# An antibody interface with UPF0248 protein AKJ48_03970

The target was the archaeal UPF0248 protein AKJ48_03970: MGPRDILNKLKWHPDFSLKGAKITIIHRGAPDDKRVIKGEDITEIGSGFMHVGTGLEKVEIPYHRVLKVETPEKVIWERR

The starting antibody Fv, numbered sequentially along each chain, was: VH: QITLKESGPTLVKPTQTLTLTCTFSRFSLNNILVLVSWIRQPPGKALEWLASIFPEDKKNYNPSLKSRLTVTKDTSKNQVVLTMTNMDPVDTATYYCAREVGEGADYWGQGTLVTVSS VL: DIQMTQSPSSLSTSVGDRVTITCRASQDIDDFLAWYQQKPGKAPKLLIYDADDLQSGVASRFSGSGSGTDFTFTISSLQPEDVATYFCQQVDGSPYTFGQGTKLEIK

The two are predicted to dock like this:
């Protein structure tokens, strides 16, 4: 199960939510080469990319940059 | 549409300090996923990354030029400023500012040619 | 510094031909590689990032492949508007170095 499937689970499964979720991505040059995206900022879960933000500020993030997905309670996916 | 534009002098004498301003629109350095970089291209030569600045004011510099470079930002004005000291004729290049998201620069300014000569 | 070596340095070919350009990194950069197109007097345009991901709005005839040290950029069927210089850039480690470019012309 890859990051796209996990994000869709957070969005659609009744026991989960994007709200409160944290998605850690690779971001070279940033502190620790990582960024943490809030689940509520994800606006679309596309076939190859997740979309973060809206309008002109929208940023497309490919799933292979995702390192970890967690809920407030636990880590639900992590790249080995 | 997102735009960036470089402004500053086009002719600088050797040893002088170059100051370039990047003014951008339709995005903000309040967004943690974006950053602004300075990149130059000497005529007919490869592009050279100079510096990057992140929303939290983290700054990354090309190590070979670090002692000569300073990058700062004013998020409220949508501006990033590059300062490069002790200019030399070999520093003649087109200077670009660019927005980066993740792993590449997706929007570039038109560039400004800076000529360093006596 | 990570050195990026492109080949060929120039290429002249016909409309409709398949074009292949390579970049070699001096060390393993995983897939942290971008490809740019630059036309005379213009800023570079990002075509491909993470070695094989097509930037939004870029024509599907452009593609990339590779990982580690050897990377390939392909134009499946050359169009007249594709005349430009093409650059790779590694984004694995500072300084984020560019290849020297490949000048593409139509004969």
């Amino acid at each position: 199960m890859g990051p796209r499937d996990i994000l869709n689970k957070l969005k659609w499964h009744p026991d989960f939510s994007l709200k409160g979720a944290k998605i850690t991505i690779i971001h070279r040059g940033a502190p620790d080469d990582k960024r943490v995206i809030k689940g509520e900022d994800i606006t679309e879960i596309g076939s190859g990319f997740m979309h973060v933000g809206t309008g002109l500020e929208k940023v497309e993030i490919p799933y292979h940059r995702v390192l970890k997905v967690e809920t407030p309670e636990k880590v639900i996916w992590e790249r080995r | 549409q997102i735009t960036l534009k470089e402004s500053g002098p086009t002719l600088v004498k050797p040893t002088q300090t170059l100051t370039l301003t990047c003014t951008f629109s339709r995005f903000s350095l309040n967004n943690i996923l974006v950053l602004v970089s300075w990149i130059r291209q000497p005529p007919g030569k490869a592009l050279e990354w100079l510096a990057s600045i992140f929303p939290e004011d983290k700054k990354n510099y090309n190590p070979s030029l670090k002692s000569r470079l300073t990058v700062t930002k004013d998020t409220s004005k949508n501006q990033v400023v590059l300062t490069m000291t002790n200019m030399d004729p070999v520093d003649t290049a087109t200077y670009y500012c660019a927005r980066e998201v993740g792993e590449g620069a997706d929007y570039w300014g038109q560039g400004t040619l800076v000529t360093v000569s006596s | 510094d990570i050195q990026m070596t492109q080949s060929p340095s120039s290429l002249s070919t016909s409309v409709g031909d398949r074009v292949t350009i390579t970049c070699r990194a001096s060390q393993d950069i995983d897939d942290f590689l971008a490809w740019y197109q630059q036309k005379p007097g213009k800023a570079p345009k990002l075509l491909i990032y993470d070695a094989d991901d097509l930037q939004s709005g870029v024509a599907s005839r452009f593609s990339g492949s590779g990982s580690g040290t050897d990377f390939t950029f392909t134009i499946s069927s050359l169009q007249p508007e594709d005349v430009a210089t093409y650059f790779c850039q590694q984004v694995d480690g500072s300084p984020y170095t560019f290849g020297q470019g490949t000048k593409l012309e139509i004969k």

All structures and outcomes described here were predicted by computation, and none was measured in an experiment.

## Light CDR-L2 and target H64

The first mutant, light D50K, replaced an aspartate that lay against target H64 and hydrogen-bonded to it. It was expected to reduce affinity, so the starting design remained the incumbent, the best design so far. No reliable binding pose emerged, but a long, positive side chain may have been poorly suited to a position near target R65.

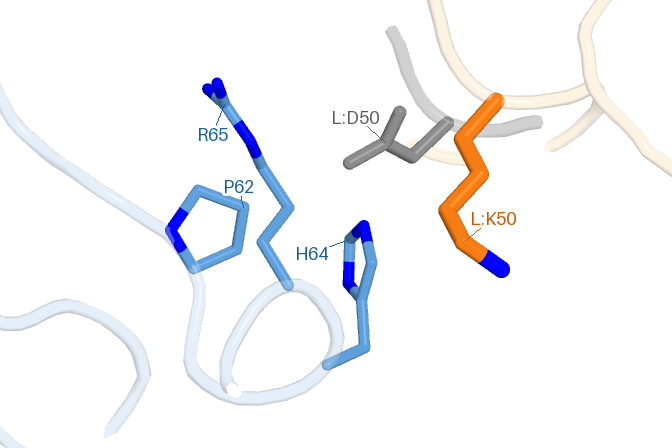
Light D50K is shown beside target P62, H64 and R65, with the old side chain gray, the new one orange and target residues blue. Here and below, any dashes link polar atoms that lie close in one sampled model; the text goes by what most predictions agree on, which may be fewer bonds.

## The heavy loops around target H27, G29 and R65

Heavy L35F and G102V changed two residues that only grazed target H27, with the glycine also brushing target R65. The pair was computed to be favorable and became the incumbent. Heavy F35 rested on target H27, while heavy V102 packed against target H27, I61 and R65 and formed a backbone hydrogen bond to R65. Better packing probably outweighed a cost at heavy E103, which lost its salt bridge to target R65 and now sat near the like-charged target E60.

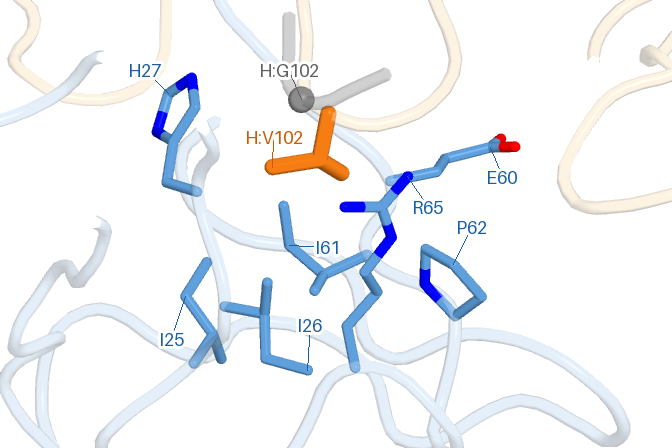
Heavy G102V is shown with target residues including H27, I61 and R65.

Heavy I32H and V102H altered that valine along with an isoleucine that held target R35 through packing and a backbone hydrogen bond. A large reduction in affinity was expected, and neither mutation was kept. Heavy H32 preserved the isoleucine's contacts. Heavy H102 retained target R65 and bonded to the backbone of target E60, but no longer packed against H27 or I61. A polar ring may have fitted less well than compact valine, although the two mutations were not separated.

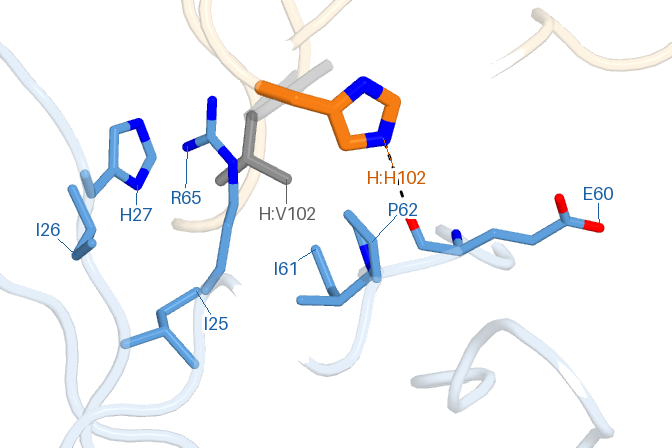
Heavy V102H is shown among target residues including H27, E60, I61 and R65.

Heavy K58R exchanged a lysine that hydrogen-bonded to the backbone of target G29 and lay along A30 and P31. This was computed to be strongly unfavorable, so the lysine stayed. The mutant could not be placed on the target with confidence. Since arginine preserved the charge, side-chain shape probably mattered here.

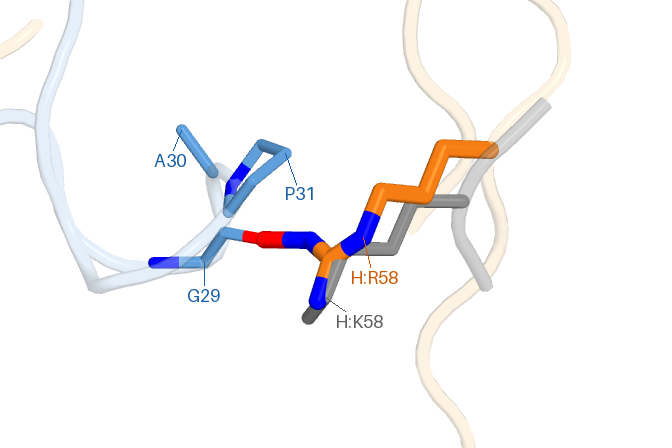
Heavy K58R is shown with target G29, A30 and P31.

## Both chains along target H27 to R35

Heavy P55Q and light D31S involved residues in only glancing contact with target R35 and H64, respectively. Predicted affinity was essentially unchanged, and the incumbent stood. The glutamine still only skimmed R35 and the serine made no lasting contact, as suited positions at the rim of an interface.

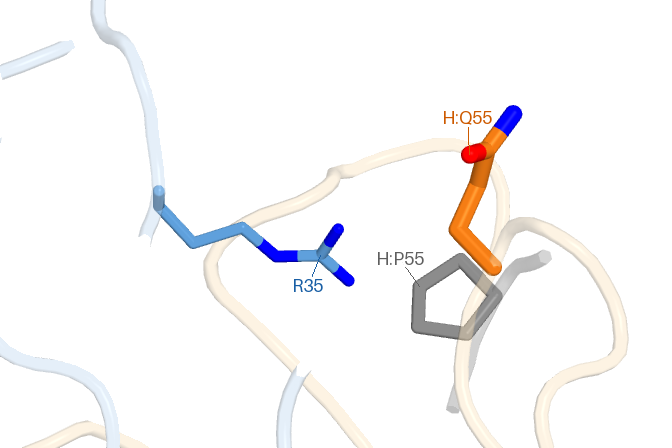
Heavy P55Q is shown beside target R35.

Heavy F54D and light D92V replaced a ring lying on target H27, G29 and A30 and an aspartate salt-bridged to target R28. Together they were expected to reduce affinity sharply and were dropped. No dependable pose was obtained. Loss of the aromatic packing, the charge pair or both could have been responsible.

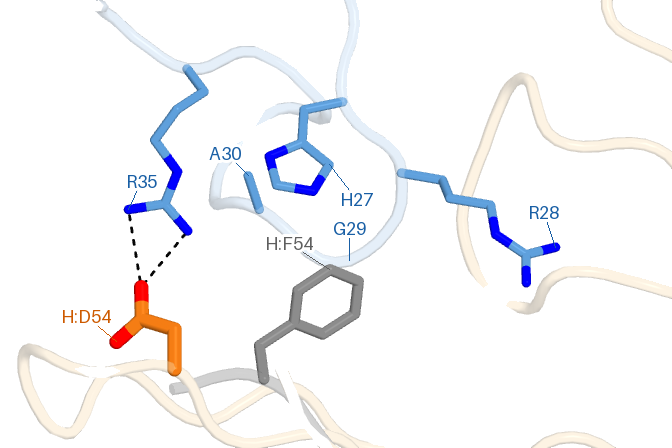
Heavy F54D is shown with target H27 through A30 and R35.

In the next mutant, heavy R26G removed a side chain that leaned on target L56, and heavy I32P changed the isoleucine engaging target R35. The combination was computed to be highly unfavorable and was set aside, with its binding geometry uncertain. Glycine adds flexibility, whereas proline restricts the backbone and lacks an amide hydrogen, so either might have disturbed CDR-H1.

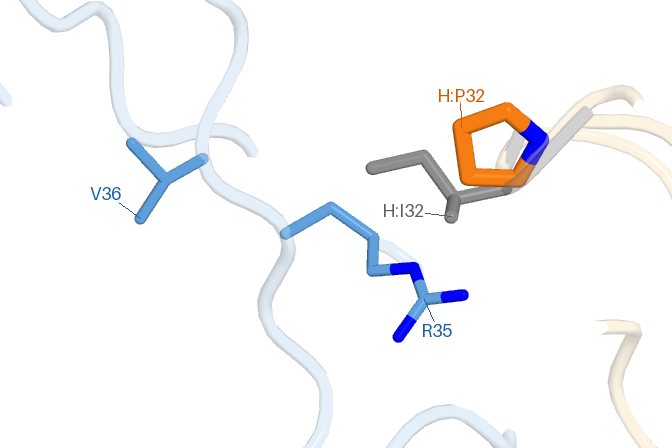
Heavy I32P is shown with target R35 and V36.

Heavy K58Y put an aromatic ring in place of the lysine spanning target G29 to P31. It was expected to reduce affinity greatly, leaving the incumbent in place. As with arginine, no trustworthy pose resulted, suggesting that this target loop preferred a slender chain ending in a small hydrogen-bond donor.

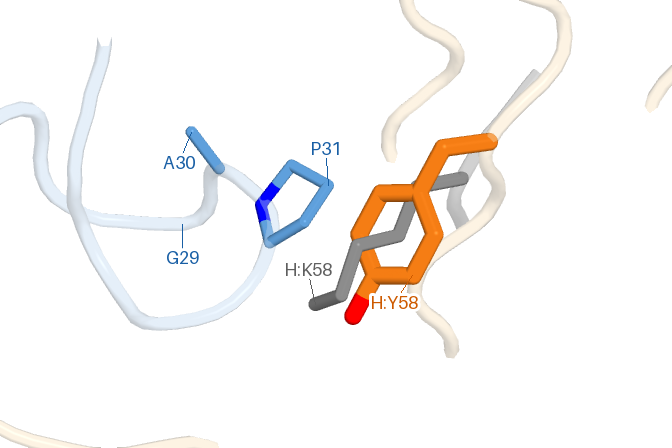
Heavy K58Y is shown with target G29, A30 and P31.

Heavy F35A removed the ring resting on target H27. The mutation was computed to be roughly neutral, and phenylalanine was retained. Alanine made no persistent target contact, so the ring appeared dispensable. By inference, heavy G102V had supplied most of the earlier pair's benefit.

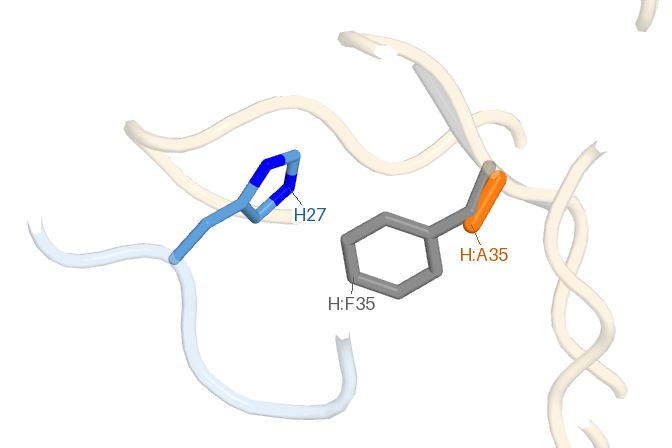
Heavy F35A is shown beside target H27.

Light Y96R replaced a tyrosine that scarcely reached target R28 and G29. Expected affinity stayed about level, and the mutation was not carried forward. Arginine added a hydrogen bond to the backbone of target R28, perhaps offset by the cost of bringing two positive residues together.

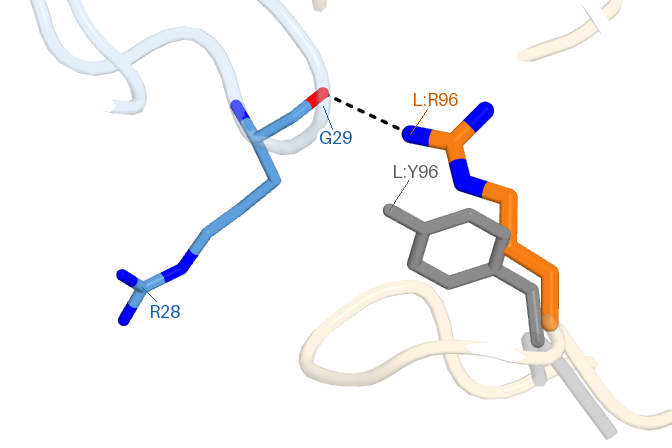
Light Y96R is shown with target R28 and G29.

## Both chains along target E57 to R65

Heavy E103N changed the glutamate that touched target P62 and sat close to target E60. It was expected to enhance affinity and joined the incumbent. Asparagine hydrogen-bonded to the backbone of E60, while heavy F27 and N31 gained contacts with target E57. A neutral amide probably relieved repulsion between the two acids while still offering a polar partner.

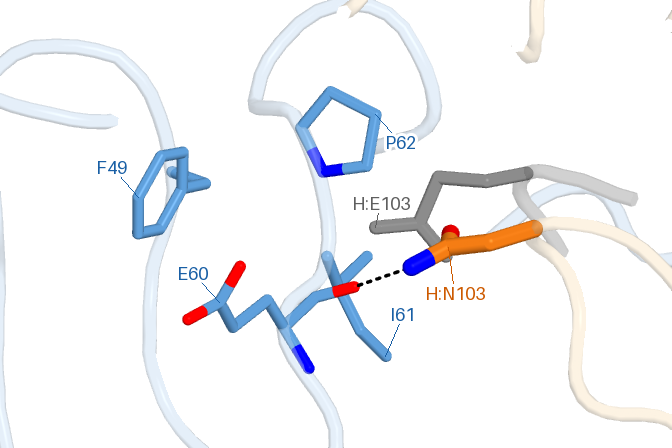
Heavy E103N is shown with target F49, E60, I61 and P62.

Light D53Y replaced an aspartate hydrogen-bonded to target H64. Computed to be favorable, this mutant became the incumbent. Tyrosine gave up the bond and lay against target P62 and H64, whose rings likely offered a good surface for aromatic packing.

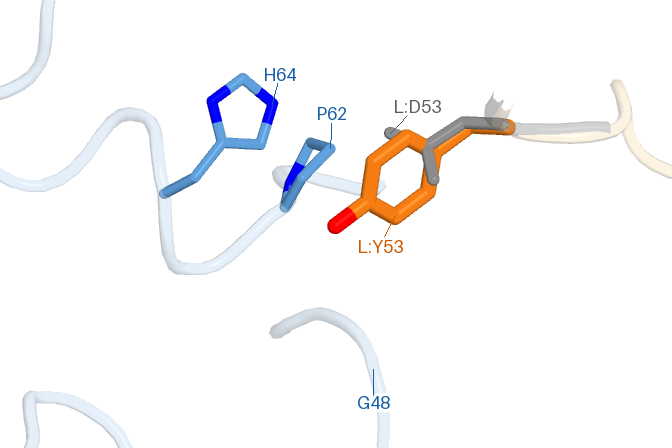
Light D53Y is shown with target G48, P62 and H64.

Heavy K58I and light Y53H then changed the lysine bonded to target G29 and the tyrosine on target P62 and H64. A steep reduction in affinity was expected, and both were discarded. Isoleucine touched only target P31, with no hydrogen bond, and histidine made only faint contact with the tyrosine's partners. Either loss could have mattered, though the earlier mutants at heavy 58 made the lysine a plausible contributor.

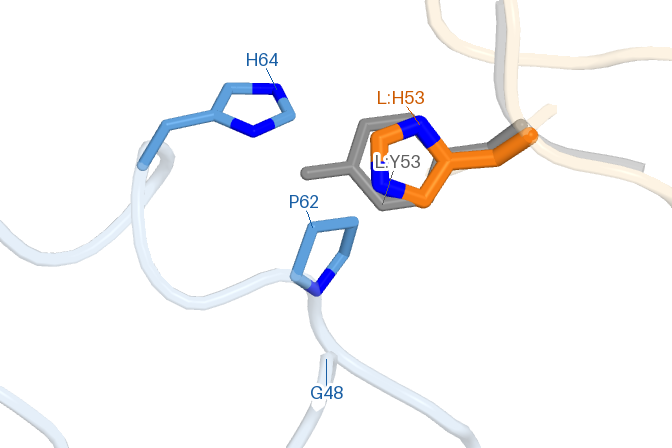
Light Y53H is shown with target G48, P62 and H64.

Heavy S28H altered a serine joined to target E57 by a backbone hydrogen bond. It had no clear effect on predicted affinity, so serine remained. Histidine hardly met E57, suggesting that the bond contributed little.

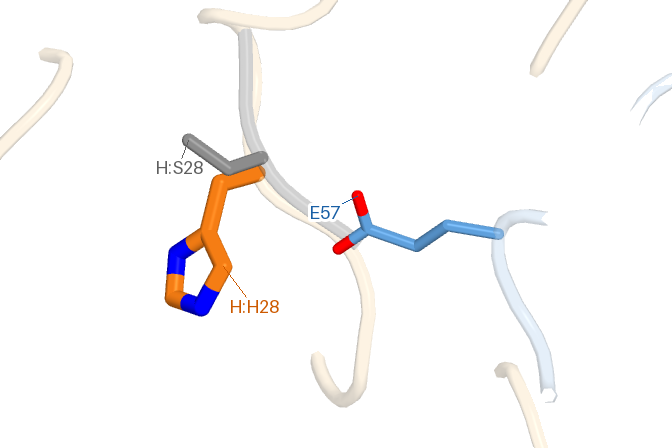
Heavy S28H is shown beside target E57.

Light D31R and D50N replaced two aspartates that both hydrogen-bonded to target H64 in the incumbent, where light D50 also packed against H64 and formed a salt bridge with target R65. The pair was expected to enhance affinity and was adopted. Light R31 lay along target H64, and light N50 met target F49 and P62. Elsewhere, heavy F54 gained packing on target H27 and P31, while some other contacts lapsed. The rearranged packing may have repaid the lost polar bonds, but neither mutation could be credited alone.

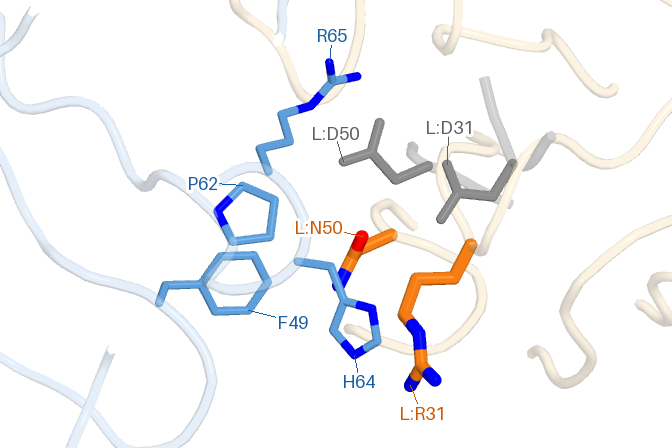
Light D50N and D31R are shown with target F49, P62, H64 and R65.

## The whole interface

The best design combined heavy L35F, G102V and E103N with light D31R, D50N and D53Y, which together were expected to enhance affinity greatly over the start.

Its sequence was: VH: QITLKESGPTLVKPTQTLTLTCTFSRFSLNNILVFVSWIRQPPGKALEWLASIFPEDKKNYNPSLKSRLTVTKDTSKNQVVLTMTNMDPVDTATYYCAREVVNGADYWGQGTLVTVSS VL: DIQMTQSPSSLSTSVGDRVTITCRASQDIDRFLAWYQQKPGKAPKLLIYNADYLQSGVASRFSGSGSGTDFTFTISSLQPEDVATYFCQQVDGSPYTFGQGTKLEIK

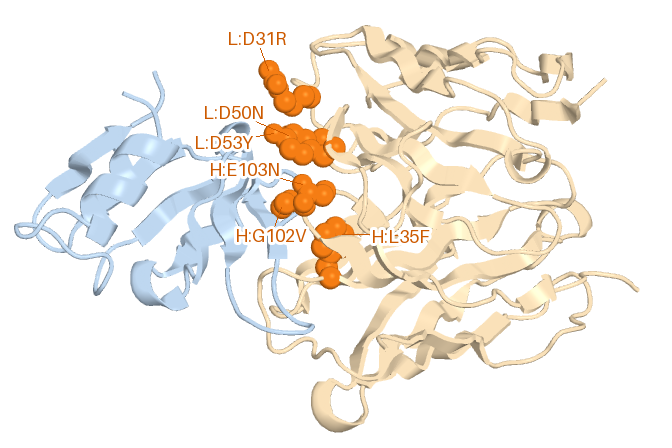
The whole final complex is shown with the target pale blue, the antibody pale orange and side chains differing from the start as orange spheres.

In this complex, heavy L33 and V101 covered hydrophobic surface around target V59, while heavy I32 and E56 held target R35. Heavy F54, heavy K58 and light D92 engaged the target loop from H27 to P31. Light Y53 now rested on target F49.

The predictions favored a compact hydrophobic residue at heavy 102, a neutral hydrogen-bonding residue at heavy 103, lysine at heavy 58 and tyrosine at light 53. Light R31 and N50 were favored as a pair. Keeping heavy R26, I32 and F54 and light D92 also looked prudent, although that evidence came only from double mutants. The predictions argued against an acid facing target E60, lysine at light 50, and arginine or tyrosine at heavy 58.